# A nanobody interface with a septum formation-related protein

The target is a septum formation-related domain-containing protein from Actinomycetes, possibly a single domain of it: MSLPLPRRLALAAAVATLAGGLSGCSLLPLGNNTSAFTMEVGQCVQVPDGDRVSRFETTECTAEHDAEVFHILKLTDSELPPESDLKEKAGNECADAFEGYIGTAYEESSLDIYTTYPTKTTWAIGDREVVCMATPLDHSKLTSSVKDSGM

The starting binder is a 125-residue nanobody: EVQLVESGGGLVEAGGSLRLSCVASGLTFSRYSMAWFRQVPGQEREFVSHISHSGRSIYYADSVKGRFTISRDNAKNAMYLQMNELKPDDTAVYYCAAAFGLGFRGLRPNDYVFWGQGTQVTVSS

Modelled complex:
């Protein structure tokens, strides 16, 4: 007897959506919330209000969304670096990766970068990721992927 | 290393104008969002204005909107604050600040990584 009934339902739905060219995994009954340290490149997300965002609601990139993940750096440090070092490292890393994903240099783009990085709390539970997200400079919603968009 | 140097402060009568400058070195200026903050002794730093790395996104604190204009010249590694219709309440030390990757942030001192040493603005009645 298989325990993964939710897996069977999710797989059936995912297969149907892939085969039919339908909207992707956002049609599944699984939760759309993803913490910052479990993100993947290409994910489109809503960004909650507040200072310390540790969870993002994922969406289809064709639905209105606030940001798209374009780069992730895995930190290999044994201890959490000082926040100022993280901010600087994150900024440089994200800016260097931007043009390869978007198709326009960061300095020329209509997009800005939003970064997250580990805090003391999230580091303690295994977070090692700097996450680079693209978001419109004018704070409008995106309605498509920004990959290769030249924006 | 990274340095932000403010200039242009001074003493001015109420209703007058000043133009502050912030010149940056040691960083790729066109990649950084910039802001002005101000501080009165014994108080926390107060947000004044923000300008994105490209200059395409700008905002002001309500207390200065319509009187102050932020700008930048990426070719000169400089940010400016034109302050018009100055009031005694504008008296403070003005700091420039720089940060990267702000996205939906930028109103708090803790959002910024690099700071200048400040320039005094004094508005007399």
């Amino acid at each position: 007897m298989s325990l993964p009934l939710p897996r069977r339902l999710a797989l059936a739905a995912a297969v149907a959506t892939l085969a039919g060219g339908l909207s992707g995994c956002s049609l599944l009954p699984l939760g759309n919330n993803t913490s910052a340290f479990t993100m993947e490149v290409g994910q489109c997300v809503q960004v909650p209000d507040g200072d310390r965002v540790s969870r993002f609601e994922t969406t289809e990139c064709t639905a209105e969304h606030d940001a798209e993940v374009f780069h992730i750096l895995k930190l290999t440090d044994s201890e959490l670096p000082p926040e100022s070092d993280l901010k600087e490292k994150a900024g440089n890393e994200c800016a260097d990766a931007f043009e390869g994903y978007i198709g326009t240099a960061y300095e020329e783009s209509s997009l800005d970068i939003y970064t997250t990085y580990p805090t003391k709390t999230t580091w303690a539970i295994g977070d090692r990721e700097v996450v680079c997200m693209a978001t419109p400079l004018d704070h409008s919603k995106l309605t498509s992927s920004v990959k290769d968009s030249g924006m | 290393e990274v340095q932000l140097v403010e200039s242009g402060g001074g003493l001015v009568e109420a209703g007058g104008s000043l133009r502050l400058s912030c010149v940056a070195s040691g960083l790729t200026f066109s990649r950084y969002s910039m802001a002005w903050f101000r501080q009165v002794p014994g108080q926390e730093r107060e947000f004044v204005s923000h300008i994105s790395h490209s200059g395409r996104s700008i905002y002001y604190a309500d207390s200065v909107k319509g009187r102050f204009t932020i700008s930048r010249d990426n070719a000169k590694n400089a940010m400016y604050l034109q302050m018009n219709e100055l009031k005694p309440d504008d008296t403070a030390v003005y700091y420039c600040a720089a940060a990267f990757g702000l996205g939906f942030r930028g109103l708090r001192p803790n959002d910024y990584v690099f700071w200048g040493q400040g320039t005094q603005v004094t508005v007399s009645s």

The site spans the target's helical residues from Ser84 to Asp96 and Tyr106 to Glu108, a strand from Asp112 to Thr115, and loops bearing Asp51, Leu137 and His139. Numbering is sequential along each chain and follows no antibody scheme. All structures and binding effects are computed, so they are plausible estimates rather than measurements. Each variant is built on and compared with the template, the best design so far.

## CDR2 and the flank of CDR3

With p.Asp111Glu in CDR3, predicted affinity is essentially unchanged. The binder's aspartate only grazes target Lys87, while the glutamate lies near the like-charged target Asp51. Backbone hydrogen bonds from binder Gly101 and Gly103 to the target strand also disappear, at no evident net cost.

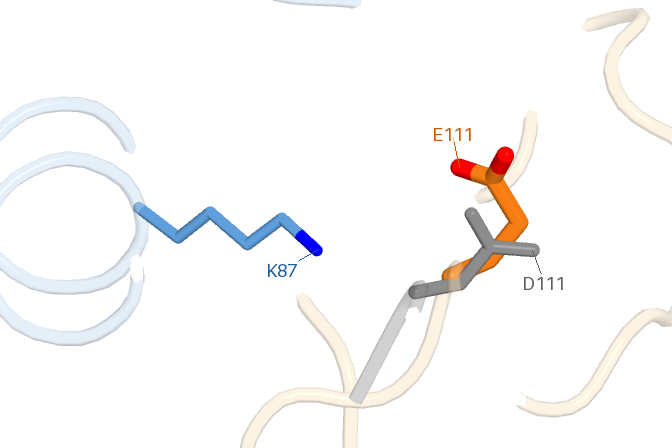
The p.Asp111Glu substitution with target Lys87; in close-ups, old side chains are gray, new ones orange and target residues blue. The close-ups each come from a single predicted structure, whose polar contacts are dashed; only those that persist from model to model count as bonds in the text.

Combining p.His53Val, p.Ser54Thr and p.Val113Ala is predicted to diminish binding greatly, and no reliable pose emerges. Valine cannot reproduce the hydrogen bonds from binder His53 to target Tyr106, and alanine offers target Lys87 less surface, but their effects cannot be separated.

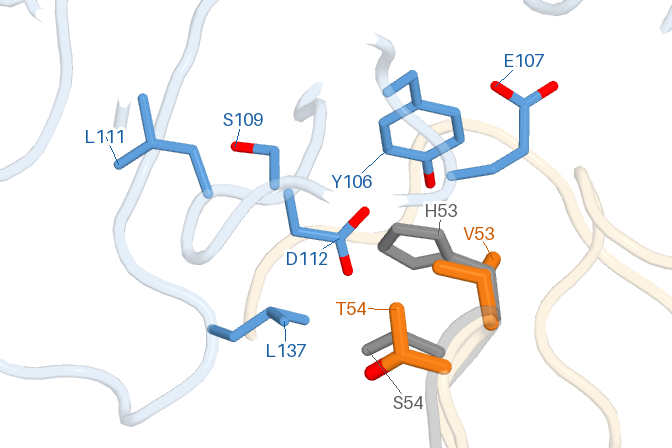
Substitutions p.His53Val and p.Ser54Thr with target Tyr106, Glu107 and Leu137.

With p.His53Asn, p.Ser54Asn and p.Gly106Leu, the modelled interaction gets stronger, giving a new template. Binder Asn53 rests against target Tyr106 without the histidine's hydrogen bonds. Binder Asn54 bonds to the backbone of target Glu107 and Ser109, where serine made only glancing contact, and binder Leu106 brushes target His139. The new amide bonds are a plausible, though unisolated, source of the gain.

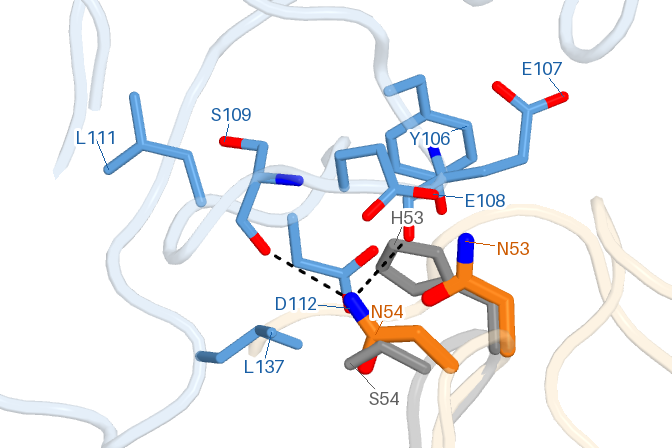
Substitutions p.His53Asn and p.Ser54Asn with target Tyr106, Glu107 and Ser109.

The CDR3 substitution p.Val113Ile is predicted to boost binding and joins the template. Both side chains lean on target Lys87, but the larger isoleucine probably covers its aliphatic stem better. Binder Arg105 also trades contact with target Tyr114 for a hydrogen bond to the backbone of target Gly50.

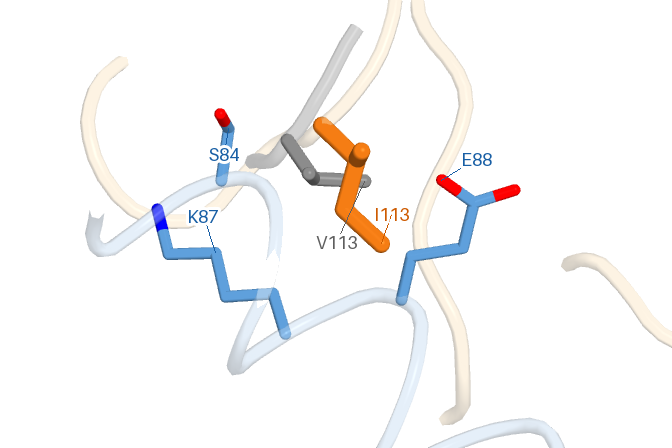
The p.Val113Ile substitution with target Ser84, Lys87 and Glu88.

Predicted affinity falls sharply with p.Ser52Glu in CDR2. The serine scarcely meets target Leu137; glutamate presses against it and brings negative charge near target Asp112. Binder Arg56 and Ser57 each lose a contact, suggesting crowding as well as repulsion.

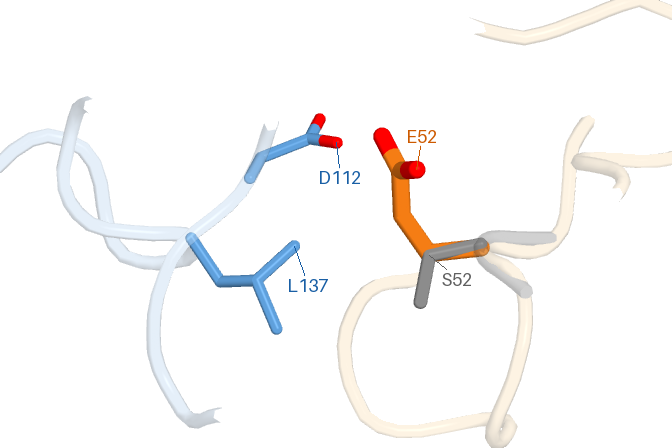
The p.Ser52Glu substitution with target Asp112 and Leu137, the old binder laid onto the new pose.

## CDR3 and its CDR2 neighbours

For p.Asn54Ser, p.Phe104Arg and p.Ile113Val, the predicted effect is strongly negative. Binder Arg104 forms salt bridges with target Asp49 and Asp66, replacing the ring's packing against target Val47, Asp66 and His139. Meanwhile, the backbone bonds of binder Asn54 vanish and the favourable isoleucine is reversed, so the arginine alone cannot be blamed.

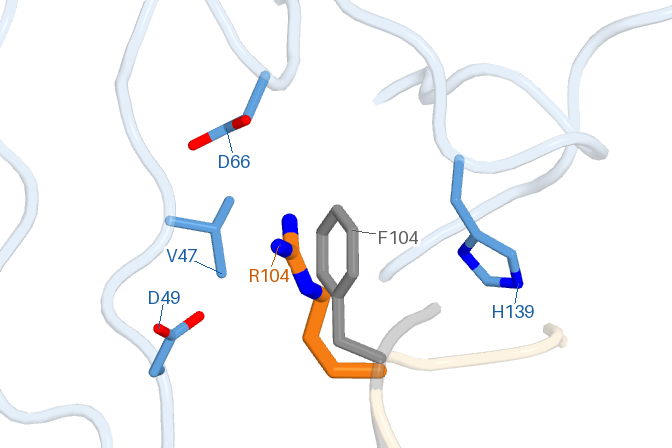
The p.Phe104Arg substitution with target Val47, Asp49, Asp66 and His139.

Together, p.Ser52Arg, p.Tyr59Arg and p.Arg105Gln make the modelled interaction much weaker, even though binder Arg52 pairs with target Asp112. Binder Arg59 keeps a hydrogen bond to target His139 but loses the tyrosine's packing, and binder Gln105 gives up the bond to target Gly50. Since both charges fare poorly at binder position 52, size may be the obstacle there.

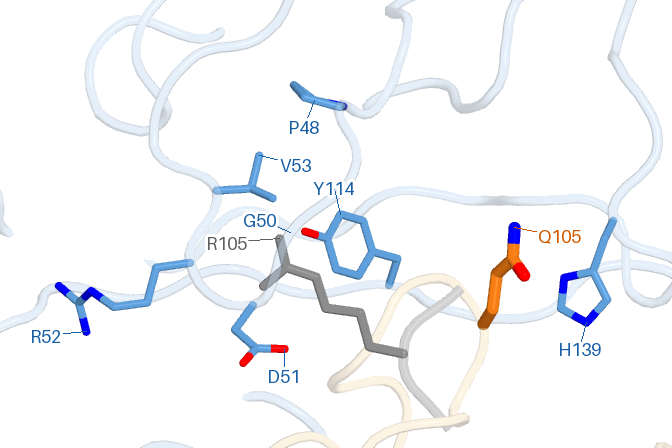
The p.Arg105Gln substitution with target Gly50, Val53 and His139.

On its own, p.Asn53Gly is predicted to diminish binding markedly. Glycine all but abandons target Tyr106, and binder Asn54 loses its bond to target Glu107, although CDR3 regains its backbone bonds to the target strand. The side chain at 53 probably both covers the tyrosine and steadies CDR2.

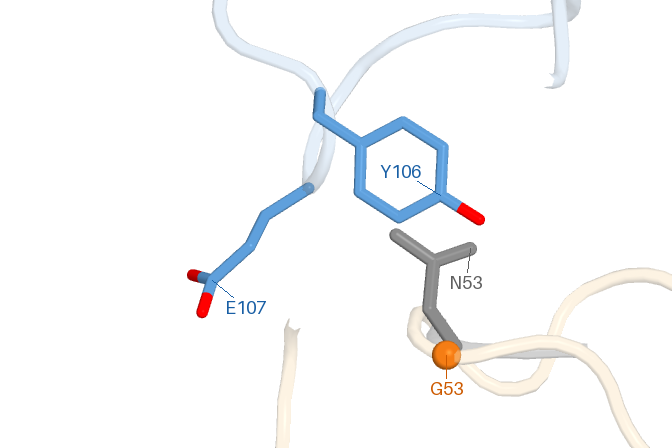
The p.Asn53Gly substitution with target Tyr106 and Glu107.

With p.Gly103Phe, p.Arg108Pro and p.Ile113Leu, predicted affinity falls. Binder Phe103 retains the backbone bond to target His139, and binder Leu113 touches target Glu88 as well as Lys87. The clearest loss, and a possible cause, is the salt bridge from binder Arg108 to target Asp51.

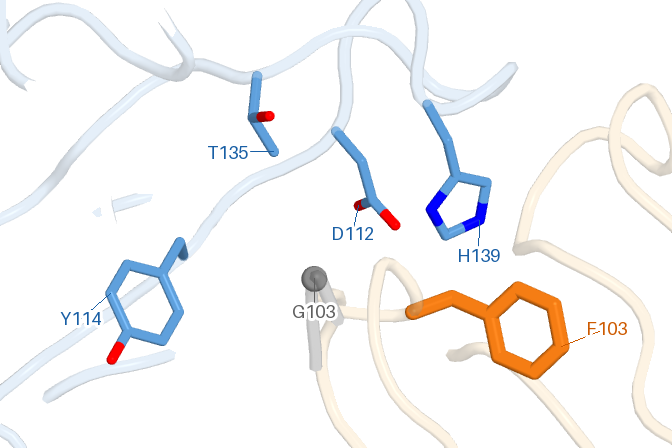
The p.Gly103Phe substitution with target Asp112, Tyr114 and His139.

The set p.Gly101Trp, p.Gly103Met and p.Ile113Thr has a strongly negative predicted effect, leaving the complex without a dependable pose. Binder Gly101 skims target Tyr106 and the strand from Asp112 to Tyr114, where an indole may not fit. Threonine also presents less hydrocarbon to target Lys87.

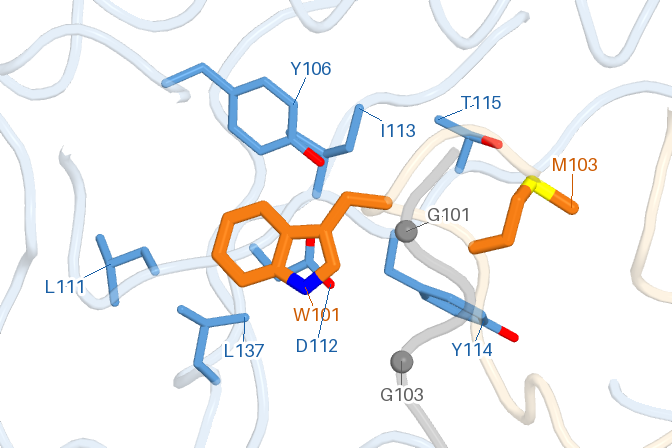
Substitutions p.Gly101Trp and p.Gly103Met, laid onto the template's pose, with target Tyr106 and Asp112 to Thr115.

## The helix face and the CDR2 contacts

The modelled interaction gets much weaker with p.Phe100Trp, p.Phe104Leu and p.Leu106Met. Binder Trp100 stays against target Gly91 and Asn92 but exchanges Glu88 for Ala90. Binder Leu104 keeps target His139 while losing Val47 and Asp66, and binder Met106 remains marginal. Excess bulk at 100 or too little at 104 could be responsible.

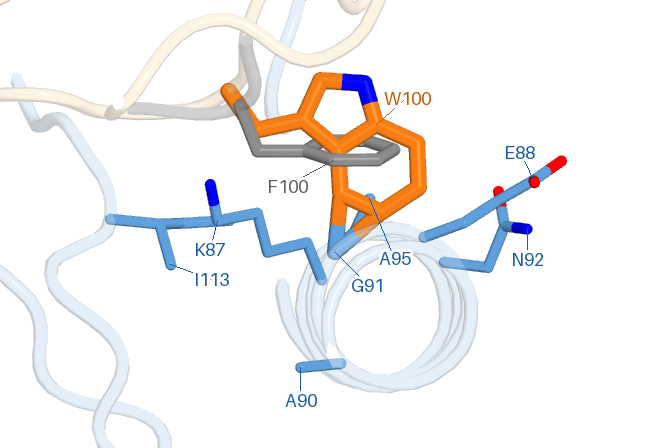
The p.Phe100Trp substitution with target Glu88, Ala90, Gly91 and Asn92.

Predicted affinity rises with p.Ser57Ala, p.Ile58Thr and p.Phe100Leu, and all are carried forward. Binder Leu100 lies against target Gly91, Asn92 and Tyr106, while binder Gly101 and Gly103 regain backbone bonds to target Thr115 and Ile113. Binder Ala57 still touches target Leu137, whose backbone now bonds to binder Tyr59 instead of Ser57; binder position 58 stays clear of the target. The smaller leucine may let CDR3 settle against the strand.

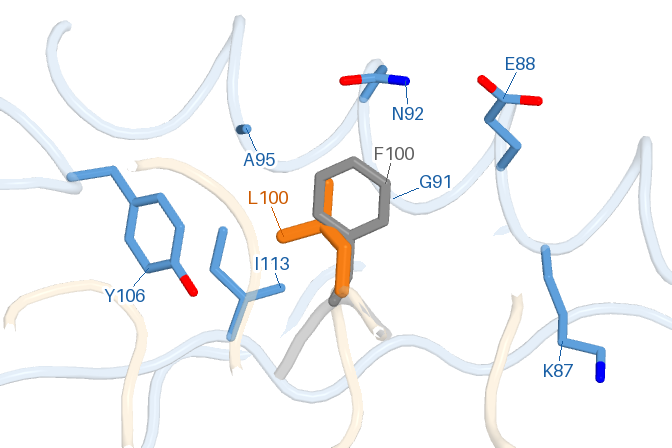
The p.Phe100Leu substitution with target Gly91, Asn92 and Tyr106.

A variant carrying p.Asn54Thr, p.Thr58Ile and p.Leu100Phe is predicted to bind far more weakly. Binder Thr54 touches target Glu108 but lacks the amide's backbone bonds. Binder Phe100 does not contact target Tyr106, and the CDR3 bonds to the strand are lost again. Either region could contribute.

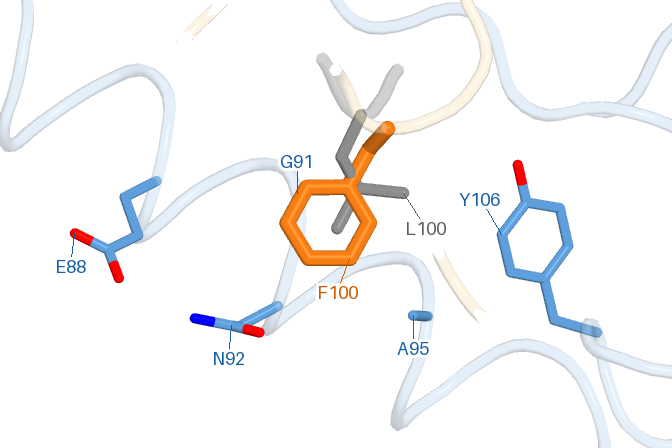
The p.Leu100Phe substitution with target Gly91, Asn92 and Tyr106.

Introducing p.Ser30Gly, p.Tyr32Lys and p.Asn54His lowers predicted affinity steeply. Binder His54 bonds to the backbone of target Ser109 but merely rests against Glu107. The replaced CDR1 residues had only faint contacts, yet binder Arg31 loses its hydrogen bond to target Asn92, suggesting that they help position it.

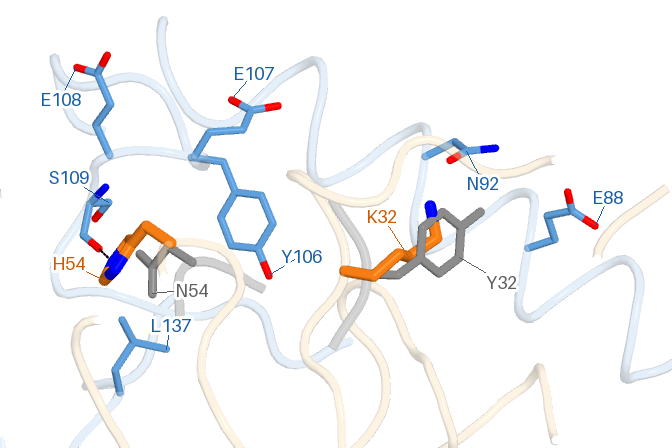
Substitutions p.Asn54His and p.Tyr32Lys with target Asn92, Glu107 and Ser109.

The predicted effect of p.Arg31His, p.Asn54Ser and p.Leu100Phe is strongly negative. Binder His31 hydrogen-bonds to target Glu107 but forfeits the arginine's salt bridges with Asp96 and Glu107. Binder Ser54 again lacks the backbone bonds. Binder Phe100 here reaches target Ala95, Tyr106 and Ile113, which apparently does not compensate.

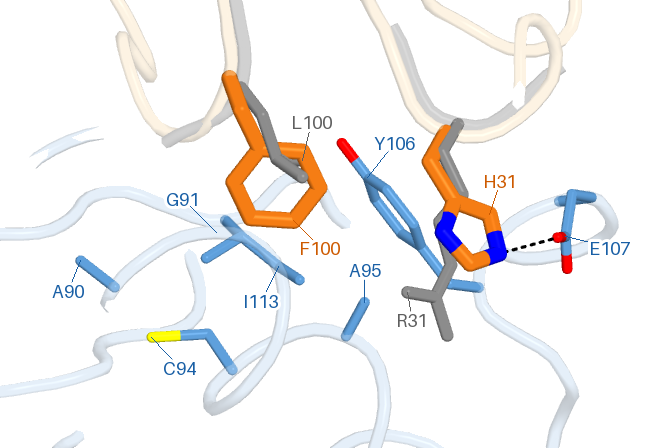
Substitutions p.Leu100Phe and p.Arg31His with target Ala95, Tyr106, Glu107 and Ile113.

## Aromatic contacts across the site

With p.Asn54Gln, p.Phe104Leu and p.Tyr112Glu, predicted binding drops sharply and the binder cannot be placed with confidence. Glutamine may overreach the target backbone that asparagine binds, and leucine may not span target Val47 and His139 as the ring does. Binder Tyr112 had only brushed target Lys87. Without a pose, these explanations remain conjecture.

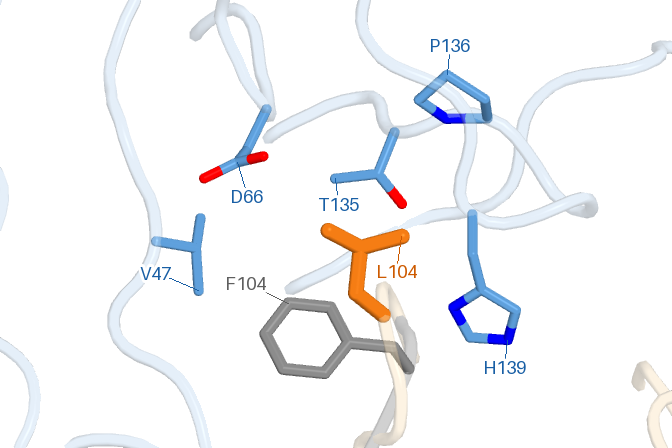
The p.Phe104Leu substitution with target Val47 and His139.

The CDR3 substitution p.Phe114Tyr has a neutral predicted effect and is not retained. Packing against target Glu88 gives way to a hydrogen bond with it, perhaps an even trade because the hydroxyl and carboxylate must shed water.

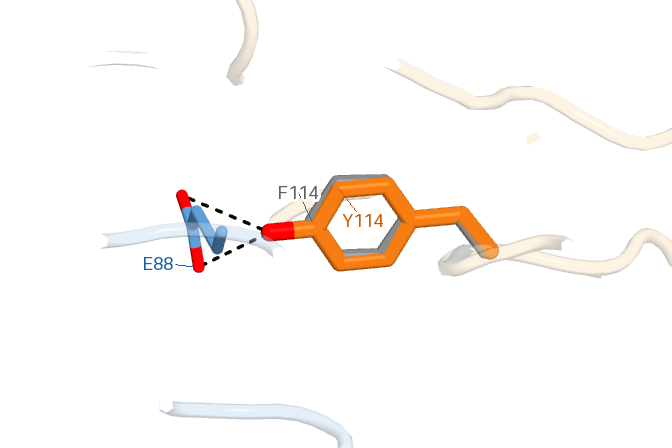
The p.Phe114Tyr substitution with target Glu88.

Combining p.Arg31His, p.Asn53Trp and p.Gly103Leu makes the modelled interaction far weaker, with no trustworthy pose. The variant removes the charge facing target Asp96 and Glu107, and adds bulk beside target Tyr106 and where binder Gly103 bonds to target Ile113. Any of these could contribute.

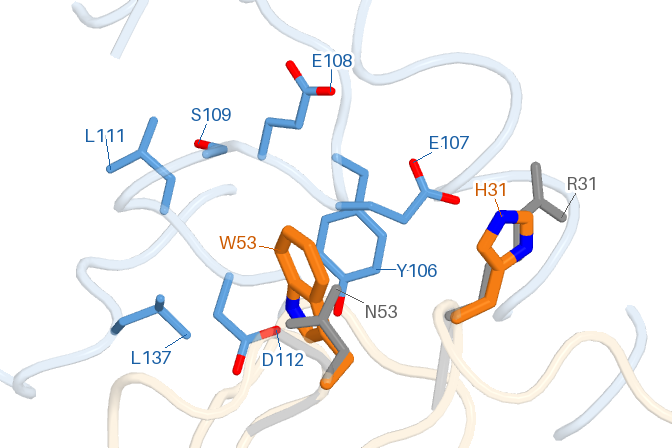
Substitutions p.Arg31His and p.Asn53Trp, laid onto the template's pose, with target Tyr106, Glu107 and Leu137.

## What the target asks of a binder

The best design carries p.His53Asn, p.Ser54Asn, p.Ser57Ala, p.Ile58Thr, p.Phe100Leu, p.Gly106Leu and p.Val113Ile. It has a confidently modelled interface and is predicted to bind far better than the starting nanobody.

Its sequence is: EVQLVESGGGLVEAGGSLRLSCVASGLTFSRYSMAWFRQVPGQEREFVSHISNNGRATYYADSVKGRFTISRDNAKNAMYLQMNELKPDDTAVYYCAAALGLGFRLLRPNDYIFWGQGTQVTVSS

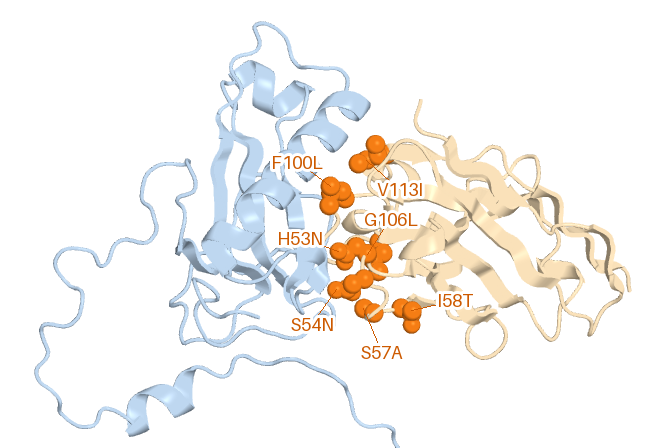
The final complex, with the target pale blue, the binder pale orange and side chains that differ from the start as orange spheres.

In CDR1 and CDR2, the predictions favour arginine at 31 facing target Asp96 and Glu107, a small residue at 52, asparagine at 53 against target Tyr106, and asparagine at 54 bonding to the backbone of target Glu107 and Ser109. Binder Arg56, Ala57 and Tyr59 surround target Leu137.

In CDR3, they favour leucine at 100 between the target helix and Tyr106, glycines at 101 and 103 along the target strand, phenylalanine at 104 across target Val47 and His139, arginines at 105 and 108 by the target's Asp51 loop, and isoleucine at 113 over target Lys87. Conservative changes at binder positions 111 and 114 appear tolerated.

Only the preferences at 52, 53 and 113 have support from single substitutions; the rest are inferred from combinations and contacts. On that evidence, the predictions argue against long charged side chains at 52, glycine at 53, replacing Asn54, bulk at 101 or 103, and giving up established packing for a new salt bridge.